# Mutations in a minibinder against a HEPN domain-containing protein

The starting design was a helical minibinder of 94 residues that laid its third and fourth helices against a mostly β-strand surface of the target, a HEPN domain-containing protein. All structures and binding outcomes described here were computed, and none was measured.

Target sequence, possibly one domain of the protein: MEQARKELNIAKHLLDITATLVVDPKIYSSIFEHLYKSASYCIKEFLEKEYREGNIKFLPENEDLLLGFFIENYGERFDLPEDILRKLKEMVELRAIQKESIHAGNMEKVIMITKNYKLTTLNKEKLENFKSVVEDLIEKVGKEI

Starting binder sequence: GKSELKYQIGLLEKLAAKYDPKKKKVKKKGKKPLKKLFMKKLKRVEKIVDKLAKNLSEEKREIVDRFLKTAEKYTKEGDFEKAIEVVDVLLTIV

A model of the two together, with the target as the first chain:
Amino acid sequence: MEQARKELNIAKHLLDITATLVVDPKIYSSIFEHLYKSASYCIKEFLEKEYREGNIKFLPENEDLLLGFFIENYGERFDLPEDILRKLKEMVELRAIQKESIHAGNMEKVIMITKNYKLTTLNKEKLENFKSVVEDLIEKVGKEI
Amino acid sequence: GKSELKYQIGLLEKLAAKYDPKKKKVKKKGKKPLKKLFMKKLKRVEKIVDKLAKNLSEEKREIVDRFLKTAEKYTKEGDFEKAIEVVDVLLTIV
């Protein structure tokens, strides 16, 4: 949990302070990456515990698969609201889009565009929502680690 | 080069000018002057490109090319809200 909270704190600092002081669209991408990594560290620690205890037979080796695996197999266990689960799925999808896209932005947002010319936008409001999702995830999952 | 980029912008301007909402359903109805606003912003991109002292870097040109094709896609669909979203970022790239 220490790594997950560290990444969350970095994202919160960037979102609450740095993004208001610096005009750089790369900040929005960085905030998302820290939030995603925070969630990933939280879930990785939980799934490693479940693997050691013999509750699961296989642990995905790819970090990018951990959140998807958790959502599919543990979504009901932590009493997570349905909208939180939907937002976690959105983060997984956005991470895949981020890796496949070219990026550019302005003072208000980062735009990601795929090779198929599909537009996805990341702004402060969306990042605030993702921050809240990661905070709730860490609180609820962290109790069982 | 610069002249090629100006030509591509010109083609997009012609495409947007031809858009007729009566002939095609608009997937997202926005405020009435969105087409005009898009064309105004695209004209600003053209003016900036015309004033460039040198060609864009290869990296920037690749980004601009994908952005222009994305704006073209949304123009064909009549989604000028999304086309404007793309061109607003183009104004910061060029």

On binder helix 3, Ile63, Arg66, Phe67 and Thr70 together covered a hydrophobic patch formed by target Ile102, Ala104, Ile111, Ile113 and Tyr117. Binder Arg66, Lys73 and Tyr74 hydrogen-bonded to the target backbone. On helix 4, Val89 rested against target Ala104, Gly105 and Ile111, flanked by polar contacts from binder Glu85 and Thr92. Each mutant was made from, and compared with, the best design up to that point, called the parent sequence.

1. Arg66→Glu/Val86→Ala/Asp88→Glu was far inferior by the score and had no reliable predicted pose. Arg66 had stretched across target Ile102, Ile113, Thr114, Lys115 and Tyr117, hydrogen-bonding to the Ile113 backbone, while the other two residues only grazed the target. A carboxylate probably suited that largely nonpolar patch poorly, although the smaller side chain at 86 could also have contributed.

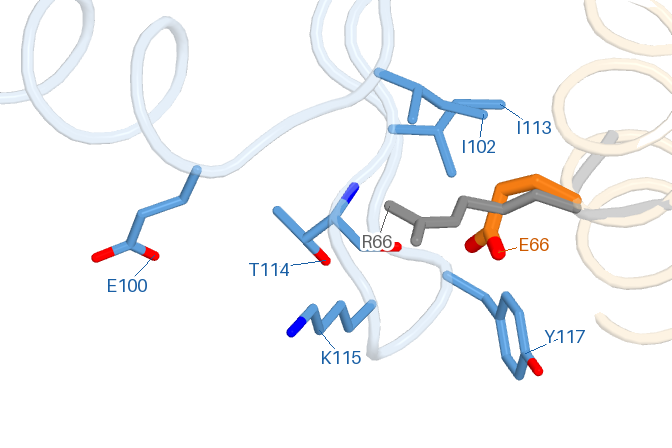
Arg66→Glu laid onto the parent pose near target Ile102, Ile113 and Tyr117, with the old side chain gray, the new one orange and target residues blue. Only one of the repeated predictions is pictured each time, with dashes for its possible hydrogen bonds; the text counts only contacts that most of the models share.

2. Glu62→Val/Phe67→Leu/Glu85→Leu also scored as far inferior, and the binder could not be placed with confidence. Phe67 had contacted target Ile102, Ala104, Ile111 and Ile113, whereas Glu62 only brushed Ile102. Binder Glu85 had made a salt bridge to target Lys109 and a hydrogen bond to Thr121. Aromatic packing and polar contacts were altered together, so this mutant could not separate them.

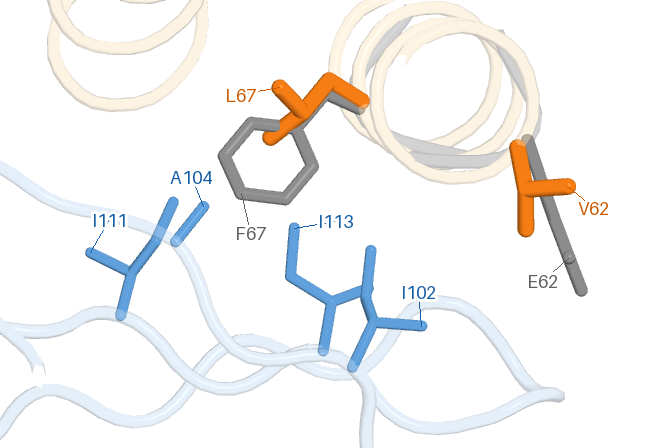
Phe67→Leu and Glu62→Val with target Ile102, Ala104, Ile111 and Ile113.

3. Glu85→Leu alone was far inferior by the score, again without a dependable pose. Leucine can neither pair with the charge of target Lys109 nor hydrogen-bond to Thr121, so this spot appeared to need a polar partner. This mutation would have been enough to account for the previous result, leaving the effects at binder positions 62 and 67 open.

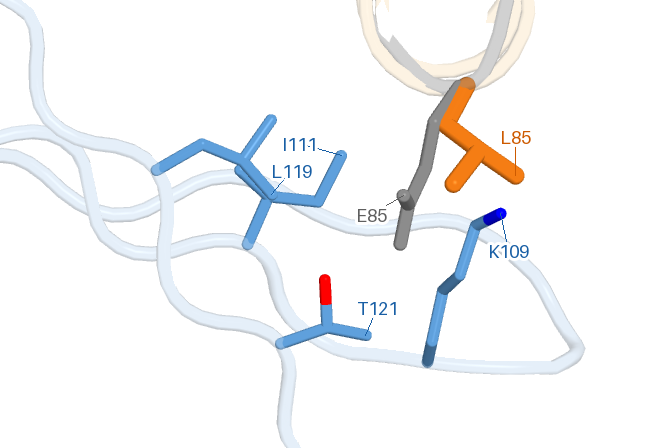
Glu85→Leu laid onto the parent pose near target Lys109, Ile111, Leu119 and Thr121.

4. With Arg66→Gln/Lys69→Leu/Tyr74→Ser, the score was far inferior and the pose uncertain. Arg66 and Lys69 had both leaned on target Tyr117, and binder Tyr74 had touched target Leu119 and hydrogen-bonded to its backbone. All three replacements were shorter, so helix 3 may have lost its reach at several points at once.

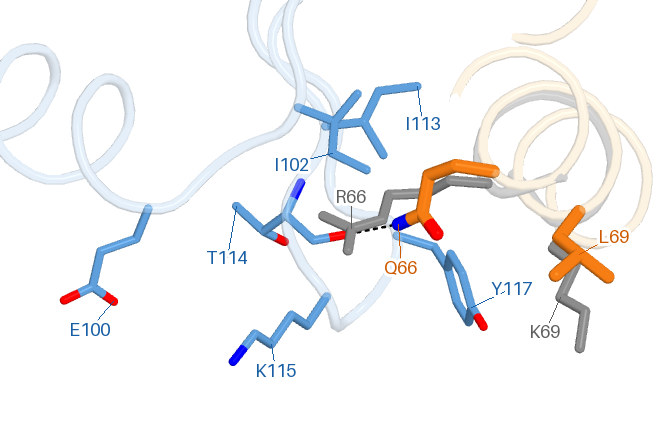
Arg66→Gln and Lys69→Leu with target Ile102, Ile113, Lys115 and Tyr117.

5. Val86→Ile was superior by the score and became the parent sequence. Valine had only skimmed target Ile111 and Leu119. Isoleucine settled against Leu119, and the neighbouring binder Glu85 gained contact with target Ile111. The extra carbon probably closed a small hydrophobic gap while preserving the β-branched shape.

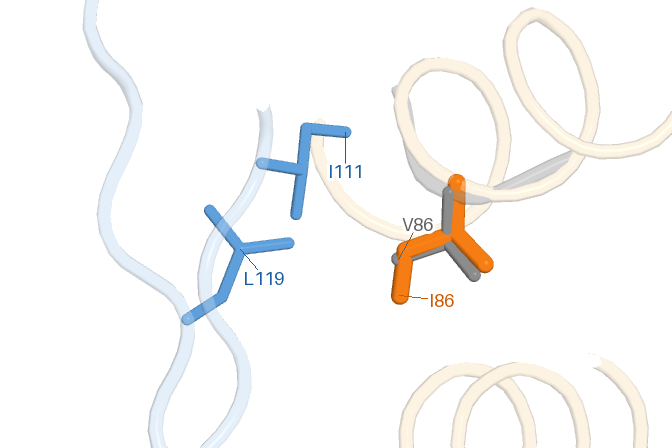
Val86→Ile with target Ile111 and Leu119.

6. Val89→Ala was inferior to the new parent sequence by the score. Alanine still touched target Ala104 and Ile111 but lost Gly105, and a hydrogen bond regained between binder Tyr74 and the target Leu119 backbone did not compensate. Glycine and alanine offer little side chain of their own, so valine's two methyl groups probably helped fill the space above them.

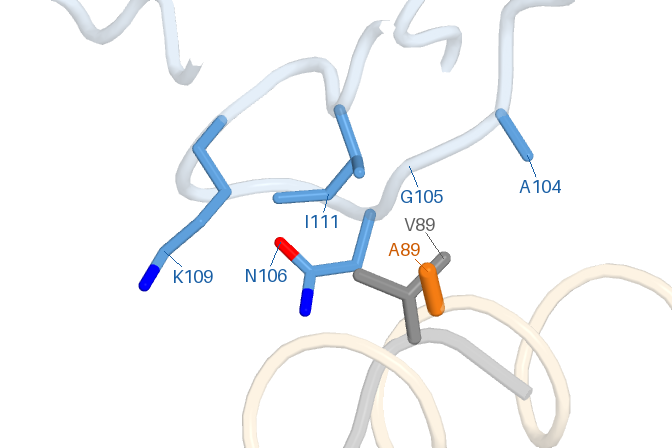
Val89→Ala with target Ala104, Gly105 and Ile111.

7. Thr92→Asn/Ile93→Thr scored as superior, and both mutations were carried forward. In the parent model, Thr92 touched target Asn106 but lacked the hydrogen bond to the Gly105 backbone seen at the start. Asn92 made both contacts, while Thr93 largely gave up isoleucine's packing against target Ala104. An amide suits exposed backbone and may have outweighed that loss, but neither mutation was tested alone.

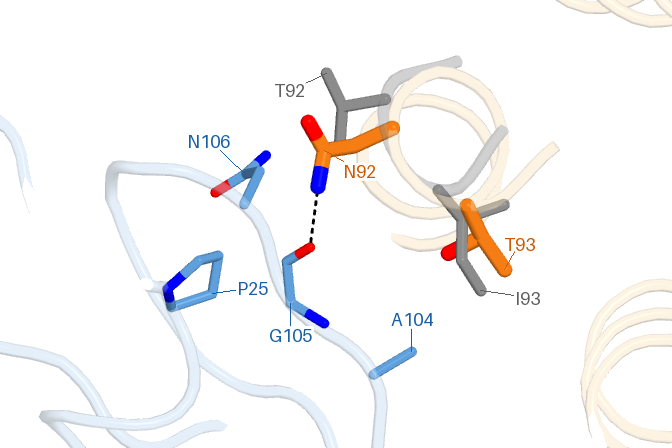
Thr92→Asn and Ile93→Thr with target Pro25, Ala104, Gly105 and Asn106.

8. Glu62→Asp/Lys73→Arg/Val89→Met was far inferior by the score and yielded no trustworthy complex. In the parent, Glu62 lay against target Ile102, and binder Lys73 hydrogen-bonded to the target Tyr117 backbone. Both replacements kept the charge but changed the reach. Methionine may also have been too long for the shallow site that Val89 occupied.

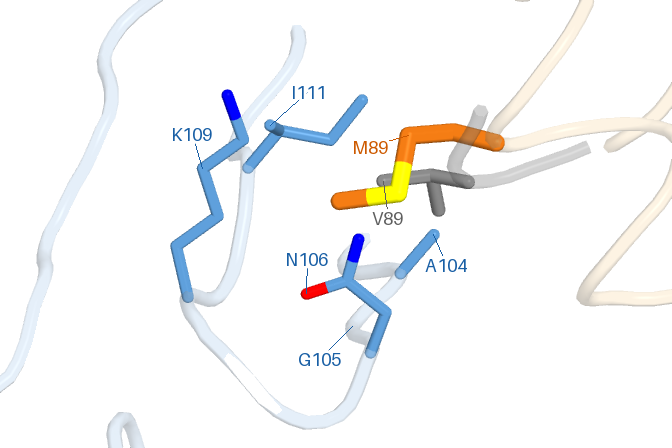
Val89→Met with target Ala104, Gly105, Lys109 and Ile111.

9. The score placed Lys82→Met/Ile86→Ser as far inferior, with no settled pose. Lys82 had scarcely reached target Leu119, whereas binder Ile86 by now contacted both target Ile113 and Leu119. Putting a small hydroxyl side chain against those aliphatic residues was the likelier cause, given the earlier gain from isoleucine.

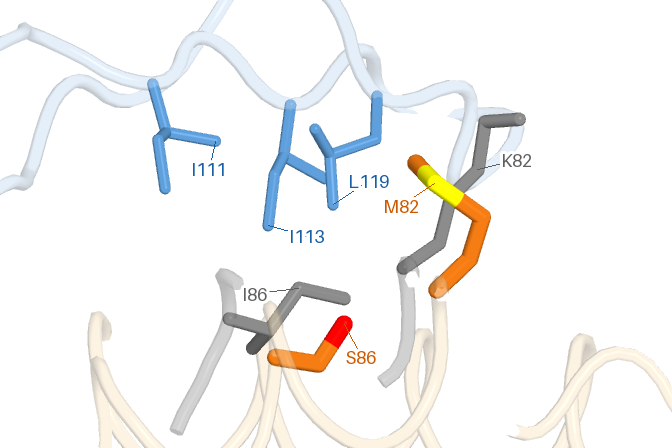
Ile86→Ser and Lys82→Met with target Ile111, Ile113 and Leu119.

10. Arg66→Lys/Glu85→Arg/Asp88→Glu was far inferior by the score and could not be positioned reliably. Lysine kept the charge at 66 but not the guanidinium group, and Asp88 had been only a marginal neighbour of target Asn106. The clearest suspect was the charge reversal at 85, which would have set a cation beside target Lys109 in place of a salt bridge.

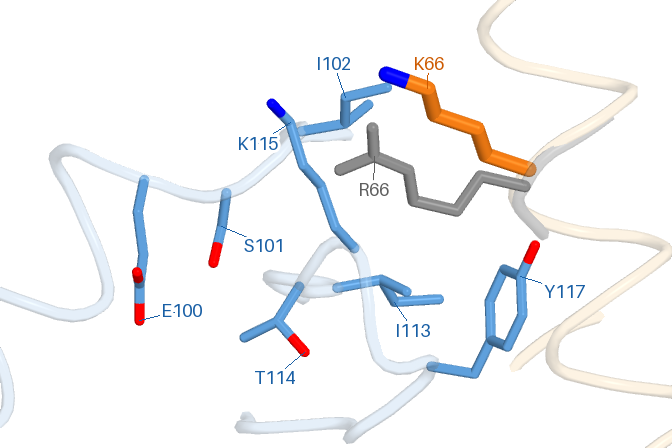
Arg66→Lys laid onto the parent pose near target Ile102, Ile113 and Tyr117.

11. Thr70→Ser/Ile86→Leu/Val89→Arg likewise scored as far inferior, leaving the pose in doubt. Thr70 had touched target Ile113 and Tyr117, and serine removed its methyl group. Leucine shifted the branch point at 86, opposite target Leu119. Arginine at 89 was perhaps the most disruptive, bringing bulk and charge to a close nonpolar contact with target Ala104 and Ile111.

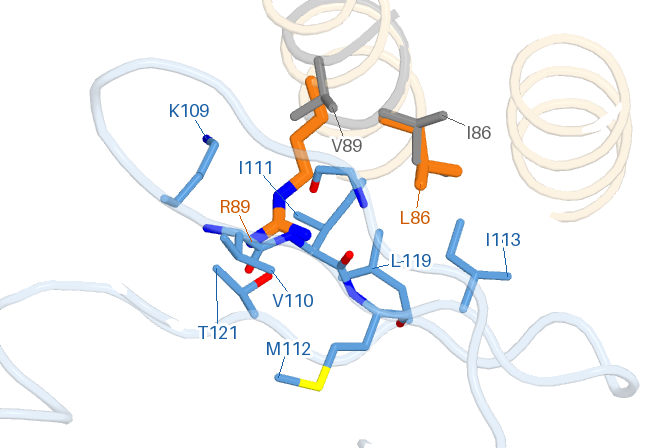
Val89→Arg and Ile86→Leu laid onto the parent pose near target Ala104, Lys109, Ile111 and Leu119.

12. For Leu12→Phe/Ala16→Lys/Val89→Leu, the score was far inferior and no convincing pose emerged. Leu12 and Ala16, on binder helix 1, had no persistent target contact, though enlarging them could have disturbed the binder's own fold. Alternatively, leucine may have fitted less well than the compact valine over target Ala104, Gly105 and Ile111.

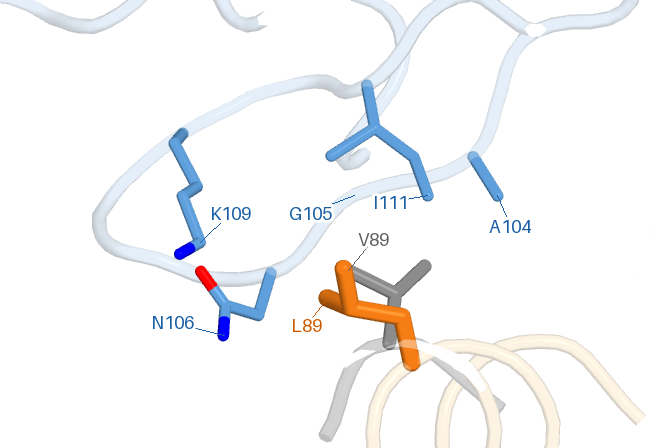
Val89→Leu with target Ala104, Gly105, Asn106 and Ile111.

13. Ile63→Leu/Arg66→Met/Val89→Ala was far inferior by the score, although it retained a modelled pose. Leu63 still met target Ile102, but binder Met66 lost target Ile113 and Thr114 along with the backbone hydrogen bond, and binder Ala89 touched only target Ile111. Binder Glu85 also lost some packing and its hydrogen bond to target Thr121. Contacts gained by binder Lys73 and Tyr74 did not offset this. Ala89 had already been unfavorable alone, and uncovering target Ile113 plausibly added to the cost.

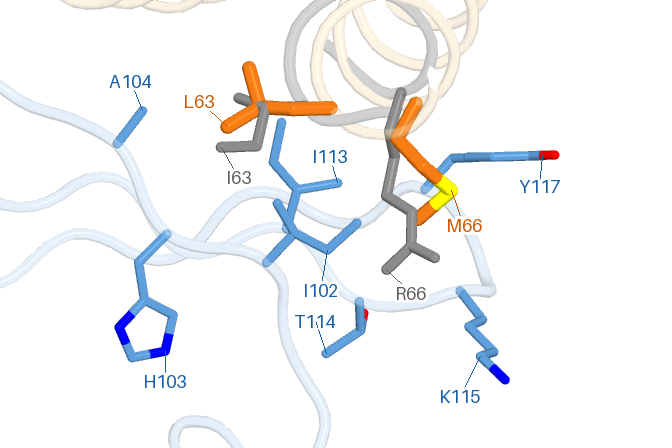
Arg66→Met and Ile63→Leu with target Ile102, Ile113, Lys115 and Tyr117.

14. Val26→Asn/Glu62→Phe/Phe67→Leu was superior by the score and became the parent sequence. Position 26, in a binder loop, made no lasting target contact before or after. Phe62 kept the contact with target Ile102, now through a hydrophobic ring, while binder Leu67 retained target Ala104 but gave up Ile111 and Ile113. Elsewhere, binder Lys73 gained packing with target Tyr117, and binder Tyr74 and Lys82 gained contacts with target Leu119. Binder Ile63 left target Ile102, and Glu85 lost its salt bridge. These mixed changes did not clearly explain the gain, but showed that Leu67 was acceptable in this setting.

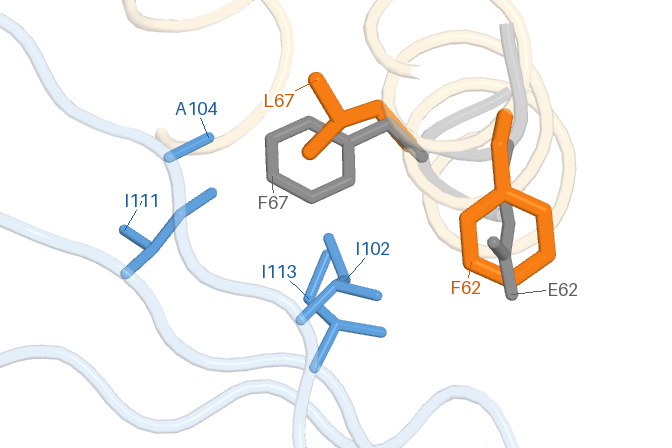
Phe67→Leu and Glu62→Phe with target Ile102, Ala104, Ile111 and Ile113.

15. Glu85→Ile/Ile86→Gln/Asn92→Gln scored as far inferior and had no well-defined pose. Even without its salt bridge, Glu85 had hydrogen-bonded to target Thr121, which an isoleucine side chain cannot do. Gln86 put a polar group opposite target Leu119, and binder Gln92 lengthened the side chain that had reached the target Gly105 backbone. Swapping the polar and nonpolar characters of 85 and 86 probably mismatched both sites.

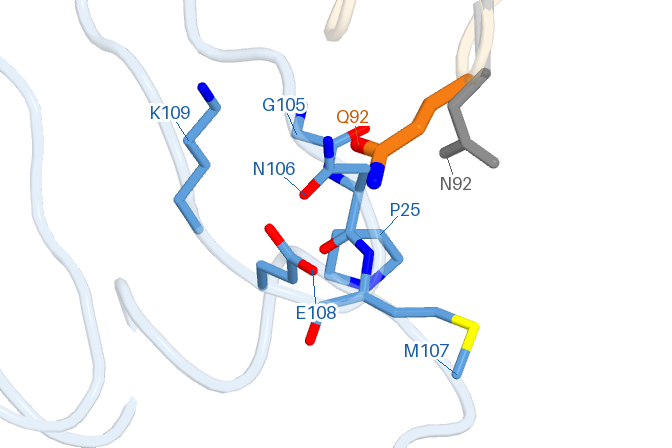
Asn92→Gln laid onto the parent pose near target Gly105, Asn106 and Lys109.

16. Phe62→Lys/Arg66→Val/Thr70→Ala was superior by the score, and all three mutations were kept. Lys62 no longer held target Ile102. Binder Val66 preserved packing with target Ile102, Ile113 and Tyr117, while losing Thr114, Lys115 and the backbone hydrogen bond. Binder Ala70 kept target Ile113 but not Tyr117, and binder Lys73 lost its hydrogen bond to that tyrosine's backbone. The contacts alone did not explain the improvement. Valine may have covered the hydrophobic patch without the cost of ordering an arginine, and alanine may have stabilized the helix.

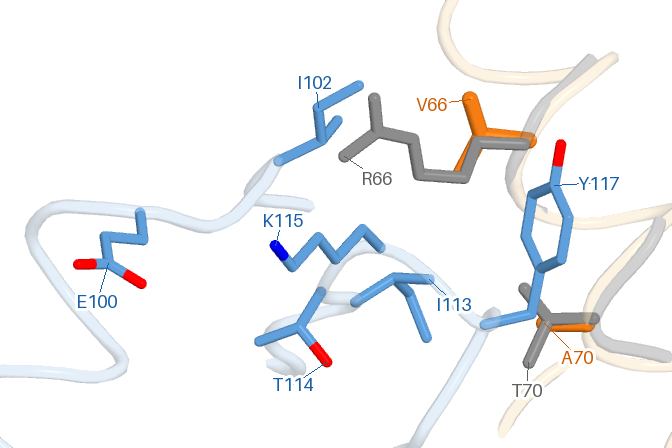
Arg66→Val and Thr70→Ala with target Ile102, Ile113 and Tyr117.

This last mutant was the best design overall, far superior to the start by the score and with a confidently predicted interface. It carried Val26→Asn/Glu62→Lys/Arg66→Val/Phe67→Leu/Thr70→Ala/Val86→Ile/Thr92→Asn/Ile93→Thr.

Final binder sequence: GKSELKYQIGLLEKLAAKYDPKKKKNKKKGKKPLKKLFMKKLKRVEKIVDKLAKNLSEEKRKIVDVLLKAAEKYTKEGDFEKAIEIVDVLLNTV

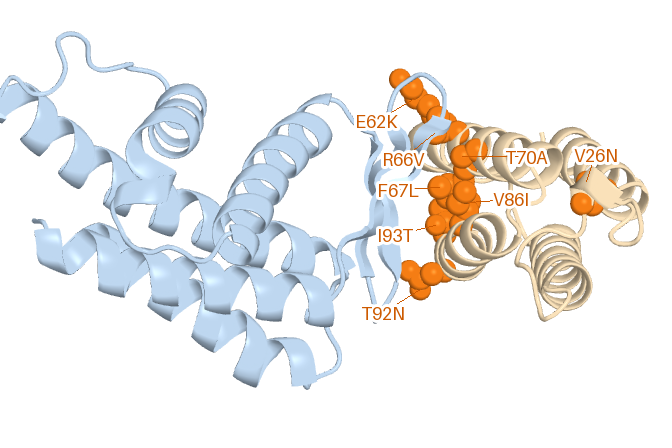
The final complex, with the target pale blue, the binder pale orange and side chains that differ from the start as orange spheres.

Against this target, the predictions favored compact hydrophobic side chains over the strands, bordered by hydrogen bonds. On binder helix 4, single mutations supported isoleucine at 86 against target Leu119, valine at 89 over target Ala104, Gly105 and Ile111, and glutamate at 85, whose hydrogen bond to target Thr121 outlasted its salt bridge. Binder Asn92 supplied an amide for the target Gly105 backbone, though its benefit was seen only in a double mutant.

On helix 3, the favored design used aliphatic Ile63, Val66, Leu67 and Ala70 to cover target Ile102, Ala104 and Ile113. Binder Lys69 and Lys73 lay along target Tyr117, and binder Tyr74 hydrogen-bonded to the target Leu119 backbone. Neither arginine at 66 nor an aromatic ring at 67 was required.

The predictions disfavored leucine at 85 and alanine at 89. Less directly, because the mutations came in combinations, they also argued against isoleucine or a positive charge at 85, polar residues at 86, side chains larger than valine at 89, and an acid at 66.